Sequence edits to a nanobody against a VapC family toxin

The target was a type II toxin-antitoxin system VapC family toxin from Gemmataceae: MLYLLDTDTFSLYLRGHLKVLGQVINHPASDLAVPIISVEELWSGWWTATRQAKSTGQAAYAYDQLTGTINELKNWLVVSFPDPAILRYHGLQRQKLNIGGNDLKIAAIALELSAVVVTRNTRDFGRVAGLALEDWSQ

The starting nanobody, numbered sequentially along its chain, was: QVQLQESGGGLVQAGGSLRLSCAGSGRISDFSILAWFRQAPGKEREFVSSIRRIYDQIVYRDSVKGRFTIARDNAANAVYLQMNSLKPEDTAVYYCAASEGGAGEKYWGQGTQVTVSS

Predicted structure:
């Protein structure tokens, strides 16, 4: 069973959230993945922080966070967003589910892989038919 | 292949202390995550504590916070769990785990029994 961690859940893991960390350690490596969409979101956030830093301390902190994320990702399966998933994402968009664009891309990847999306936002992801969900923060 | 072995378990009265040790056949102190789990009879294995190389992040289960201390000793190639103020509900088999990163290979010890009597 493949578990695909959304951006928020992966961020909780990075920060050492008790229950998320315990779940990640307790699953075999072959069951765990993070979507490229989440990598994109995390990278973009810290990259922006480096450009907006007002002091050497703020800059160093932002670069430390970026470095830590990259060093952690070396030990994760990162799943791409290929043509079949992109086509599925477009189909989901036409349903007008009122779900954020990046979350909808994650959902499309998960449907193509028959993966479980691990998220705290079960309300939004629950609008996607056929999507299996878990919340590891509980 | 890394092999982990726990030691230091035993029978102790409530309020007592034990120190668990985990040693490995490889360099376990180099792993990104070192952790302790426990499993009581009839229950699922539960997270107890971890120490992460990045930022020396230490995490504890709420029920053991303030009573248990995890420590890494790179020179001894070991991780420890100091358990103070033990309660009967801490009775479990304690397992050491090591991982290179979240989705990296996971290595588990065979466990050591901790029994806390009233």
């Amino acid at each position: 069973m493949l578990y695909l961690l959304d951006t928020d859940t992966f961020s909780l893991y990075l920060r050492g959230h008790l229950k998320v960390l315990g779940q990640v350690i307790n699953h075999p490596a072959s069951d765990l993945a993070v979507p490229i969409i989440s990598v994109e979101e995390l990278w973009s956030g810290w990259w922006t922080a480096t450009r907006q830093a007002k002091s050497t301390g703020q800059a160093a902190y932002a670069y430390d966070q970026l470095t830590g994320t990259i060093n952690e990702l070396k030990n994760w399966l990162v799943v791409s967003f290929p043509d079949p998933a992109i086509l599925r994402y477009h189909g989901l968009q036409r349903q007008k589910l009122n779900i954020g664009g990046n979350d909808l891309k994650i959902a499309a990847i998960a449907l193509e892989l028959s993966a479980v999306v691990v998220t705290r936002n079960t309300r939004d992801f629950g609008r996607v038919a056929g999507l299996a969900l878990e919340d590891w923060s509980q | 292949q890394v092999q982990l072995q726990e030691s230091g378990g035993g029978l102790v009265q409530a309020g007592g202390s034990l120190r668990l040790s985990c040693a490995g056949s490889g360099r376990i102190s180099d792993f990104s995550i070192l952790a302790w789990f426990r499993q009581a009879p009839g229950k699922e294995r539960e997270f107890v504590s971890s120490i992460r190389r990045i930022y020396d992040q230490i995490v504890y289960r709420d029920s053991v916070k303030g009573r248990f201390t995890i420590a890494r000793d790179n020179a001894a190639n070991a991780v420890y769990l100091q358990m103070n103020s033990l309660k009967p509900e801490d009775t479990a088999v304690y397992y050491c785990a090591a991982s290179e990163g979240g989705a990296g290979e996971k290595y588990w010890g065979q466990g050591t029994q901790v029994t806390v009597s009233s």

Every structure and binding outcome here was computed rather than measured.

The first design changed I to N at position 33, in the binder's CDR1. The predicted verdict was an improved binder. I33 had rested against target Y13 and I25, whereas N33 kept the I25 contact and hydrogen bonded to Y13. Binder W108 also reached target N26, although binder R52 lost its salt bridge to target E72. An amide may have suited the partly polar tyrosine, but the surrounding shifts left the cause uncertain. This design became the parent sequence.

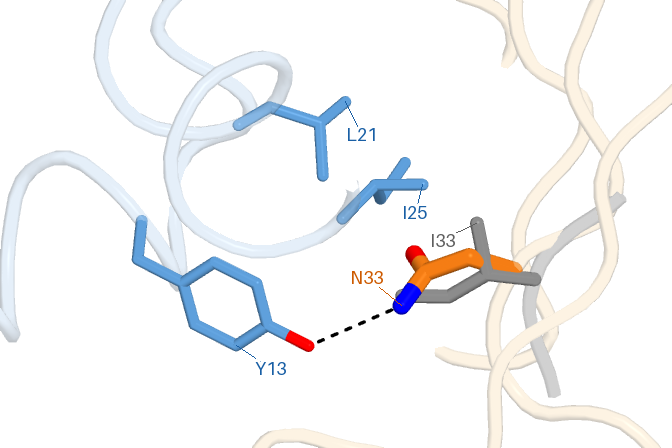
I to N at position 33, with the old side chain in gray, the new one in orange, and target Y13, L21 and I25 in blue. Only one of the repeated predictions is pictured each time, with dashes for its possible hydrogen bonds; the description keeps to bonds found in a majority of the models.

The next design changed G to P at position 101, in CDR3. Relative to the parent sequence, predicted binding deteriorated sharply. G101 had only grazed target Y13, E72, N75 and W76, and the proline variant could not be placed reliably on the target. Glycine fits tight spaces and allows backbone angles that proline cannot, so the loop may have needed either property. The edit was dropped.

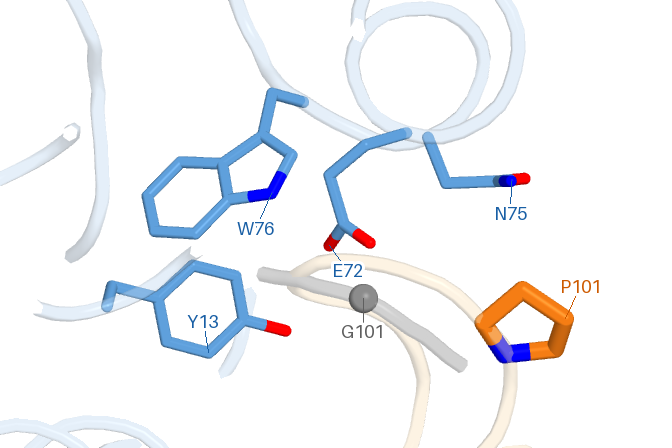
G to P at position 101, with target Y13, E72, N75 and W76.

In silico, changing Y to G at position 55, in CDR2, lowered affinity. Binder Y55 had lain against the target helix at Q65 and G68 and hydrogen bonded to Q65. Glycine kept no lasting contact, which suggested that the ring had covered useful surface. The parent sequence was retained.

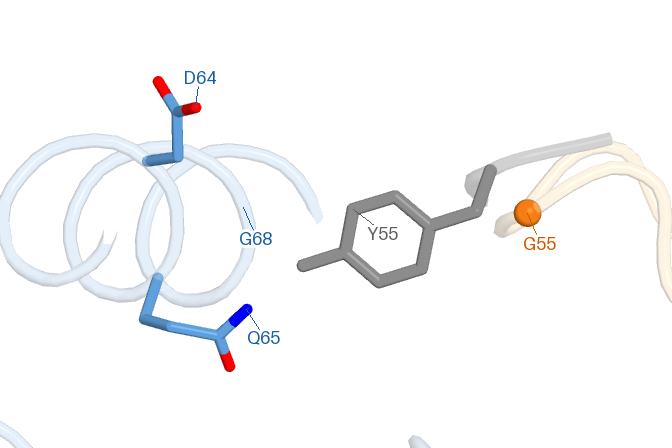
Y to G at position 55, with target D64, Q65 and G68.

The design with Y to F at position 55 performed better than the parent sequence in the predictions. F55 still lay against target Q65 and G68, but the hydrogen bonds to Q65 were gone. The ring therefore seemed to matter more than the hydroxyl, whose bonding may not have repaid the cost of leaving water. F55 was carried forward.

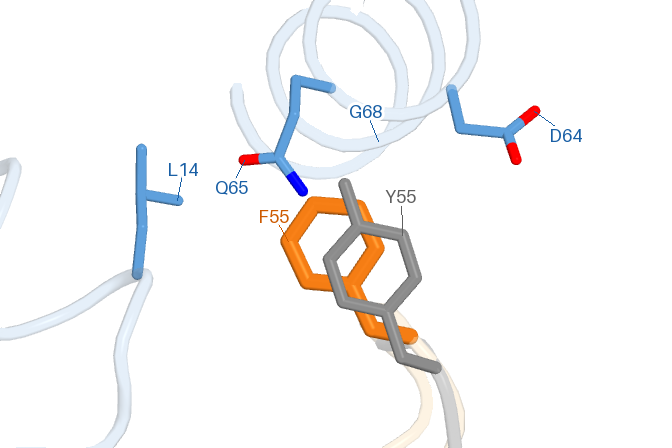
Y to F at position 55, with target L14, D64, Q65 and G68.

With G to E at position 101, the nanobody was predicted to be a much weaker binder. The glycine had sat lightly against target Y13, V24, E72, N75 and W76, and no dependable arrangement emerged for the variant. Repulsion from target E72 was possible, but lack of room or lost flexibility would also account for the proline result. G101 stayed.

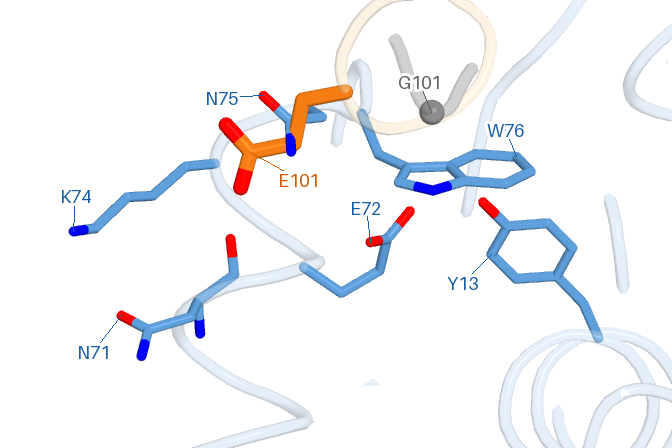
G to E at position 101, with the variant laid onto the earlier design's pose near target Y13, E72, N75 and W76.

Edited from A to G at position 103, in CDR3, the nanobody was expected to bind more strongly. A103 had touched target N75 and W76 and formed a main-chain hydrogen bond with N75, while G103 merely skimmed that area. Elsewhere, binder R52 gained a hydrogen bond to target Y13, and binder Q57 settled against target R15. The local contacts did not explain the gain, though a more pliable loop may have let other residues seat better. This became the parent sequence.

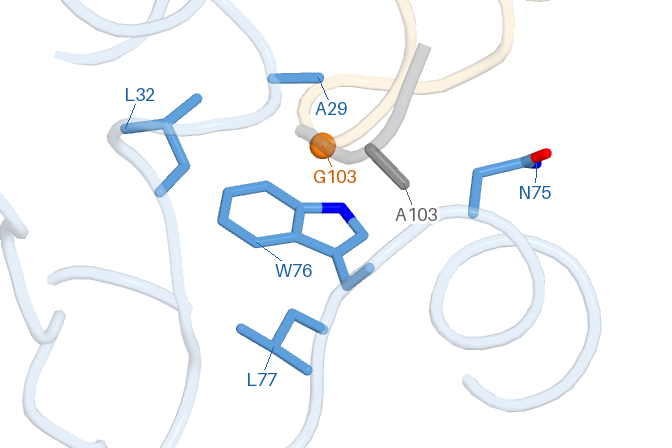
A to G at position 103, with target A29, L32, N75 and W76.

For S to N at position 32, in CDR1, the computed verdict was an equivalent binder. Binder S32 had scarcely reached target E72, and the longer asparagine hydrogen bonded to it. That bond may simply have replaced similar ones to water. The edit was not kept.

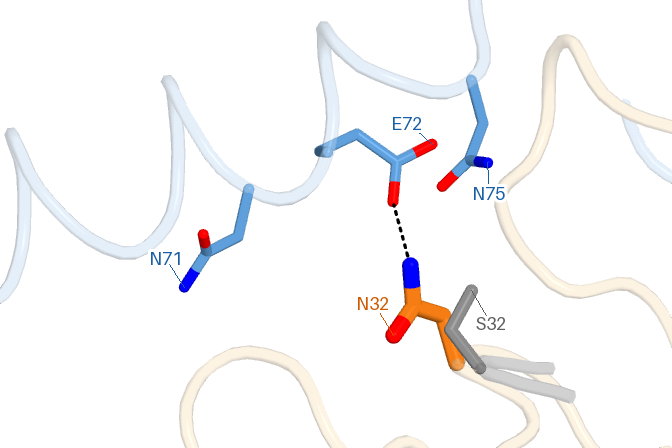
S to N at position 32, with target N71, E72 and N75.

After an edit of E to P at position 100, in CDR3, predicted binding deteriorated. Both residues only brushed target N75, so the contacts offered no explanation. Proline restricts the backbone, and in this sequence it may have favored a less suitable loop shape. The parent sequence stood.

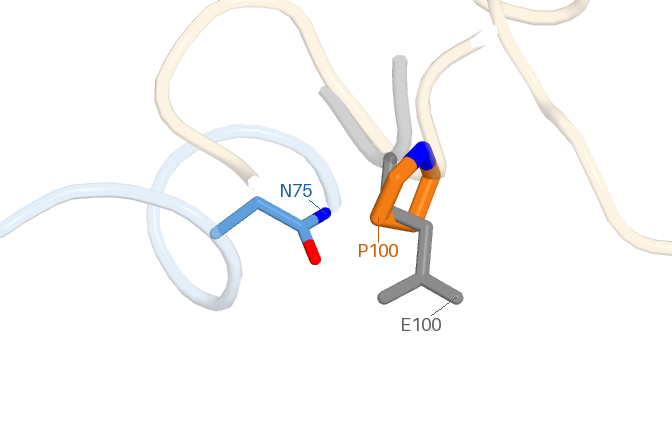
E to P at position 100, with target N75.

Another design combined S to D at position 32, E to D at position 100 and G to F at position 102. In silico, it lowered affinity greatly. Binder D32 lost touch with target E72, while D100 gained a backbone hydrogen bond to target N75. In CDR3, G102 had hydrogen bonded through its backbone to target Y13 and E72, and F102 instead leaned on Y13 and L21. Binder N33 and R52 also lost hydrogen bonds to Y13, although R52 regained its salt bridge. The bulky ring may have disturbed this polar network, but no edit could be singled out. None was kept.

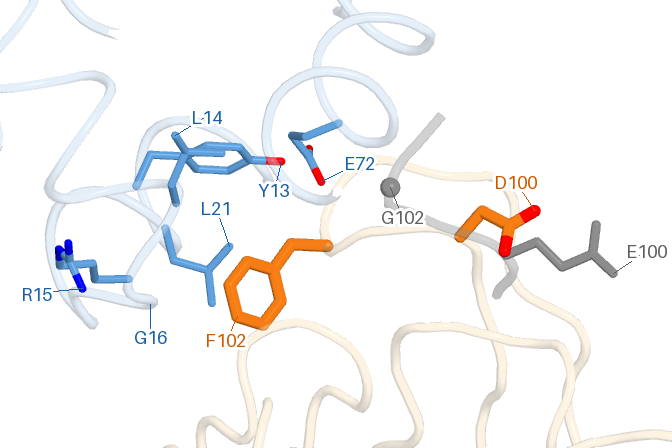
G to F at position 102 and E to D at position 100, with the old binder laid onto the new pose near target Y13, L21 and E72.

The design with N to I at position 33, S to A at position 99 and E to P at position 100 was predicted to perform better than the parent sequence. Binder I33 traded the hydrogen bond to target Y13 for nonpolar contact with I25. Position 99, in CDR3, made no stable contact before or after. P100 now nestled against target N75 and hydrogen bonded to it through the backbone. Binder R52 recovered its salt bridge to target E72, and binder I54 reached target N71.

Earlier, P100 alone had lowered predicted binding, and replacing I33 with N had raised it. The effects thus appeared to depend on neighboring residues, perhaps through the shape of CDR3, though A99 was never tested alone. All three edits entered the parent sequence.

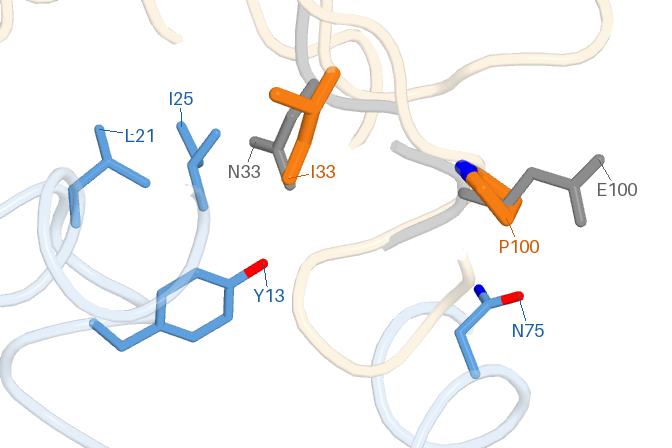
N to I at position 33 and E to P at position 100, with target Y13, I25 and N75.

A variant carrying F to E at position 55, G to A at position 104 and K to F at position 106 was modelled as a far weaker binder. F55 had covered target L14, Q65 and G68, whereas E55 put a negative charge near the acidic target D64. In CDR3, A104 lost the main-chain hydrogen bond that glycine had made with target N75. F106 still touched target I25 but lacked the lysine's hydrogen bonds to the backbone of V24 and H27. Any of these changes could have contributed, and all were discarded.

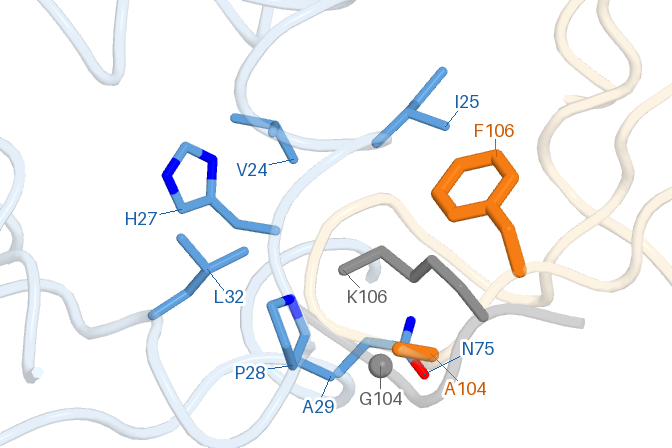
K to F at position 106 and G to A at position 104, with target V24, I25, H27 and N75.

Given R to Y at position 52, G to S at position 103 and G to K at position 104, the nanobody was expected to bind much less strongly. In CDR2, R52 had hydrogen bonded to target Y13 and the backbone of L14 and paired with E72. Y52 lay across Y13, L14, G16 and L21 and still bonded to the Y13 backbone, but it could not supply the salt bridge. Binder S103 gained hydrogen bonds to target N75 and contact with L32 and W76, while K104 touched N75 without glycine's main-chain bond. The new contacts apparently did not offset the losses, though the three effects could not be separated. The parent sequence was unchanged.

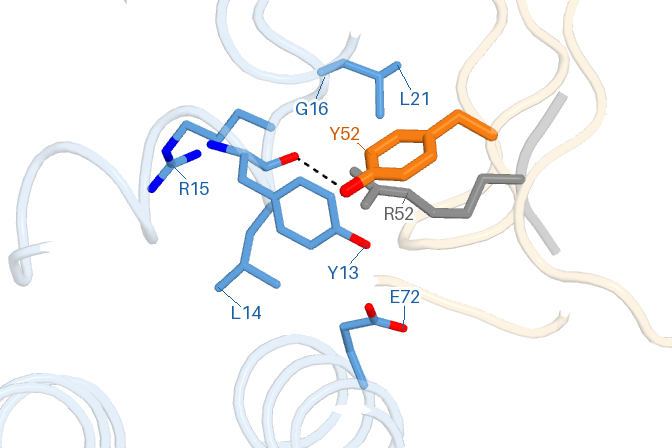
R to Y at position 52, with target Y13, L14, G16, L21 and E72.

For F to G at position 55, the predicted verdict was an impaired binder. The ring's contacts with target L14, Q65 and G68 disappeared, and the neighboring binder I54 came away from target N71. This echoed the earlier removal of tyrosine and again suggested that the patch favored a broad side chain. F55 remained.

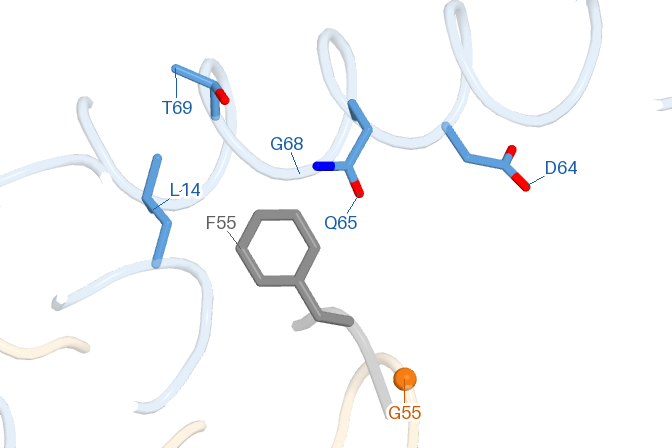
F to G at position 55, with target L14, Q65 and G68.

With F to L at position 55, P to K at position 100 and G to F at position 101, computed binding deteriorated severely. Binder L55 did not hold the ring's contacts with target L14, Q65 and G68, hinting that hydrophobicity alone was insufficient. K100 lost proline's hold on target N75. F101 pressed against N75, and binder G104 lost its main-chain bond to that residue. Crowding at position 101 would fit the earlier results, but it was not isolated here. The edits were set aside.

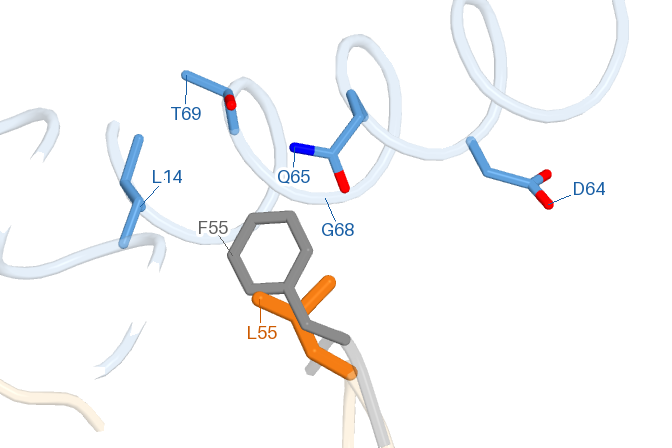
F to L at position 55, with target L14, Q65 and G68.

The following design changed A to V at position 35, V to Y at position 59 and G to D at position 102. In silico, affinity fell steeply. Binder A35, in CDR1, had been in faint contact with target I25, and V59, in CDR2, had fitted against target G16, L18 and L21. The backbone of binder G102 had bonded to target Y13 and E72. The variant yielded no trustworthy complex, so its contacts were unknown. Every edit added bulk, and D102 might also have repelled E72, but these were only possible causes. The design was not carried forward.

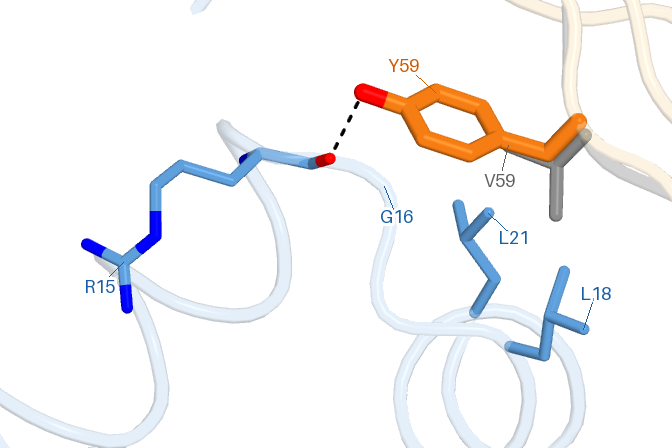
V to Y at position 59, with target G16, L18 and L21.

The design with G to K at position 101 performed far worse than the parent sequence in the predictions. Where glycine had made only glancing contact, K101 lay along target N71, E72 and N75 and hydrogen bonded to N75. However, binder P100 and G104 lost their backbone bonds to N75, and binder R52 lost its salt bridge to E72. Since proline, glutamate and lysine had each caused a large predicted loss, glycine's small size or backbone freedom probably mattered more than charge. The edit was dropped.

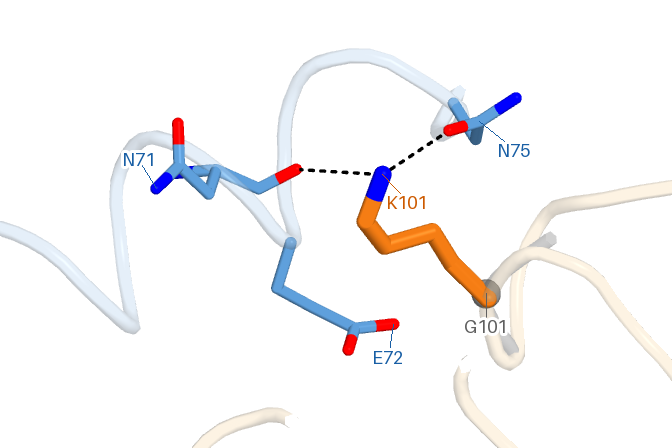
G to K at position 101, with target N71, E72 and N75.

The best design overall differed from the start by Y to F at position 55, S to A at position 99, E to P at position 100 and A to G at position 103, with position 33 back at isoleucine. It was predicted to bind far better than the starting nanobody, through a confidently modelled interface.

Its sequence was: QVQLQESGGGLVQAGGSLRLSCAGSGRISDFSILAWFRQAPGKEREFVSSIRRIFDQIVYRDSVKGRFTIARDNAANAVYLQMNSLKPEDTAVYYCAAAPGGGGEKYWGQGTQVTVSS

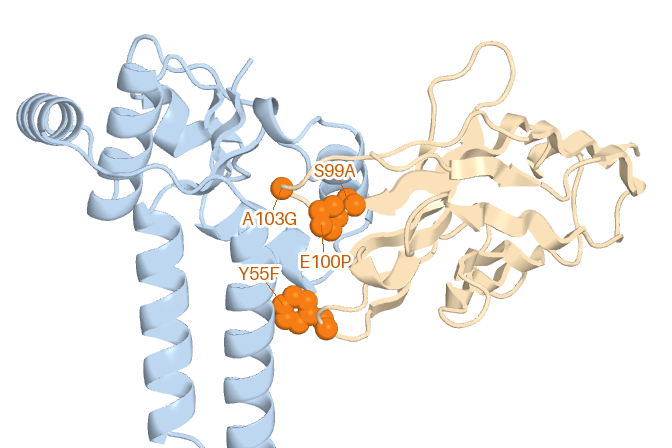
The whole final complex, with the target in pale blue, the binder in pale orange and the side chains that differ from the start as orange spheres.

Against this target, the predictions favored nonpolar cover for the helical surface around L18, L21, G22 and I25, supplied by binder I33, F37, F47, V59 and W108. Position 33 also accommodated asparagine. They favored an aromatic ring at binder position 55, with phenylalanine ahead of tyrosine, lying over target L14, Q65 and G68. Polar anchoring came from binder R52 at target Y13, L14 and E72, from binder Q57 at the backbone of target L14 and R15, and from binder K106 at the backbone of target V24 and H27. These three were never edited alone, so their individual importance remained inferred.

In CDR3, the predictions favored a glycine-rich stretch at positions 101 to 104, whose backbone could bond to target Y13, E72 and N75. Proline at position 100 was favored only in the design that also brought in I33 and A99. The clearest things to avoid were replacing G101 and stripping the ring from position 55. Combined edits also cautioned against larger side chains at binder positions 102 and 104, and against an acidic residue near target D64.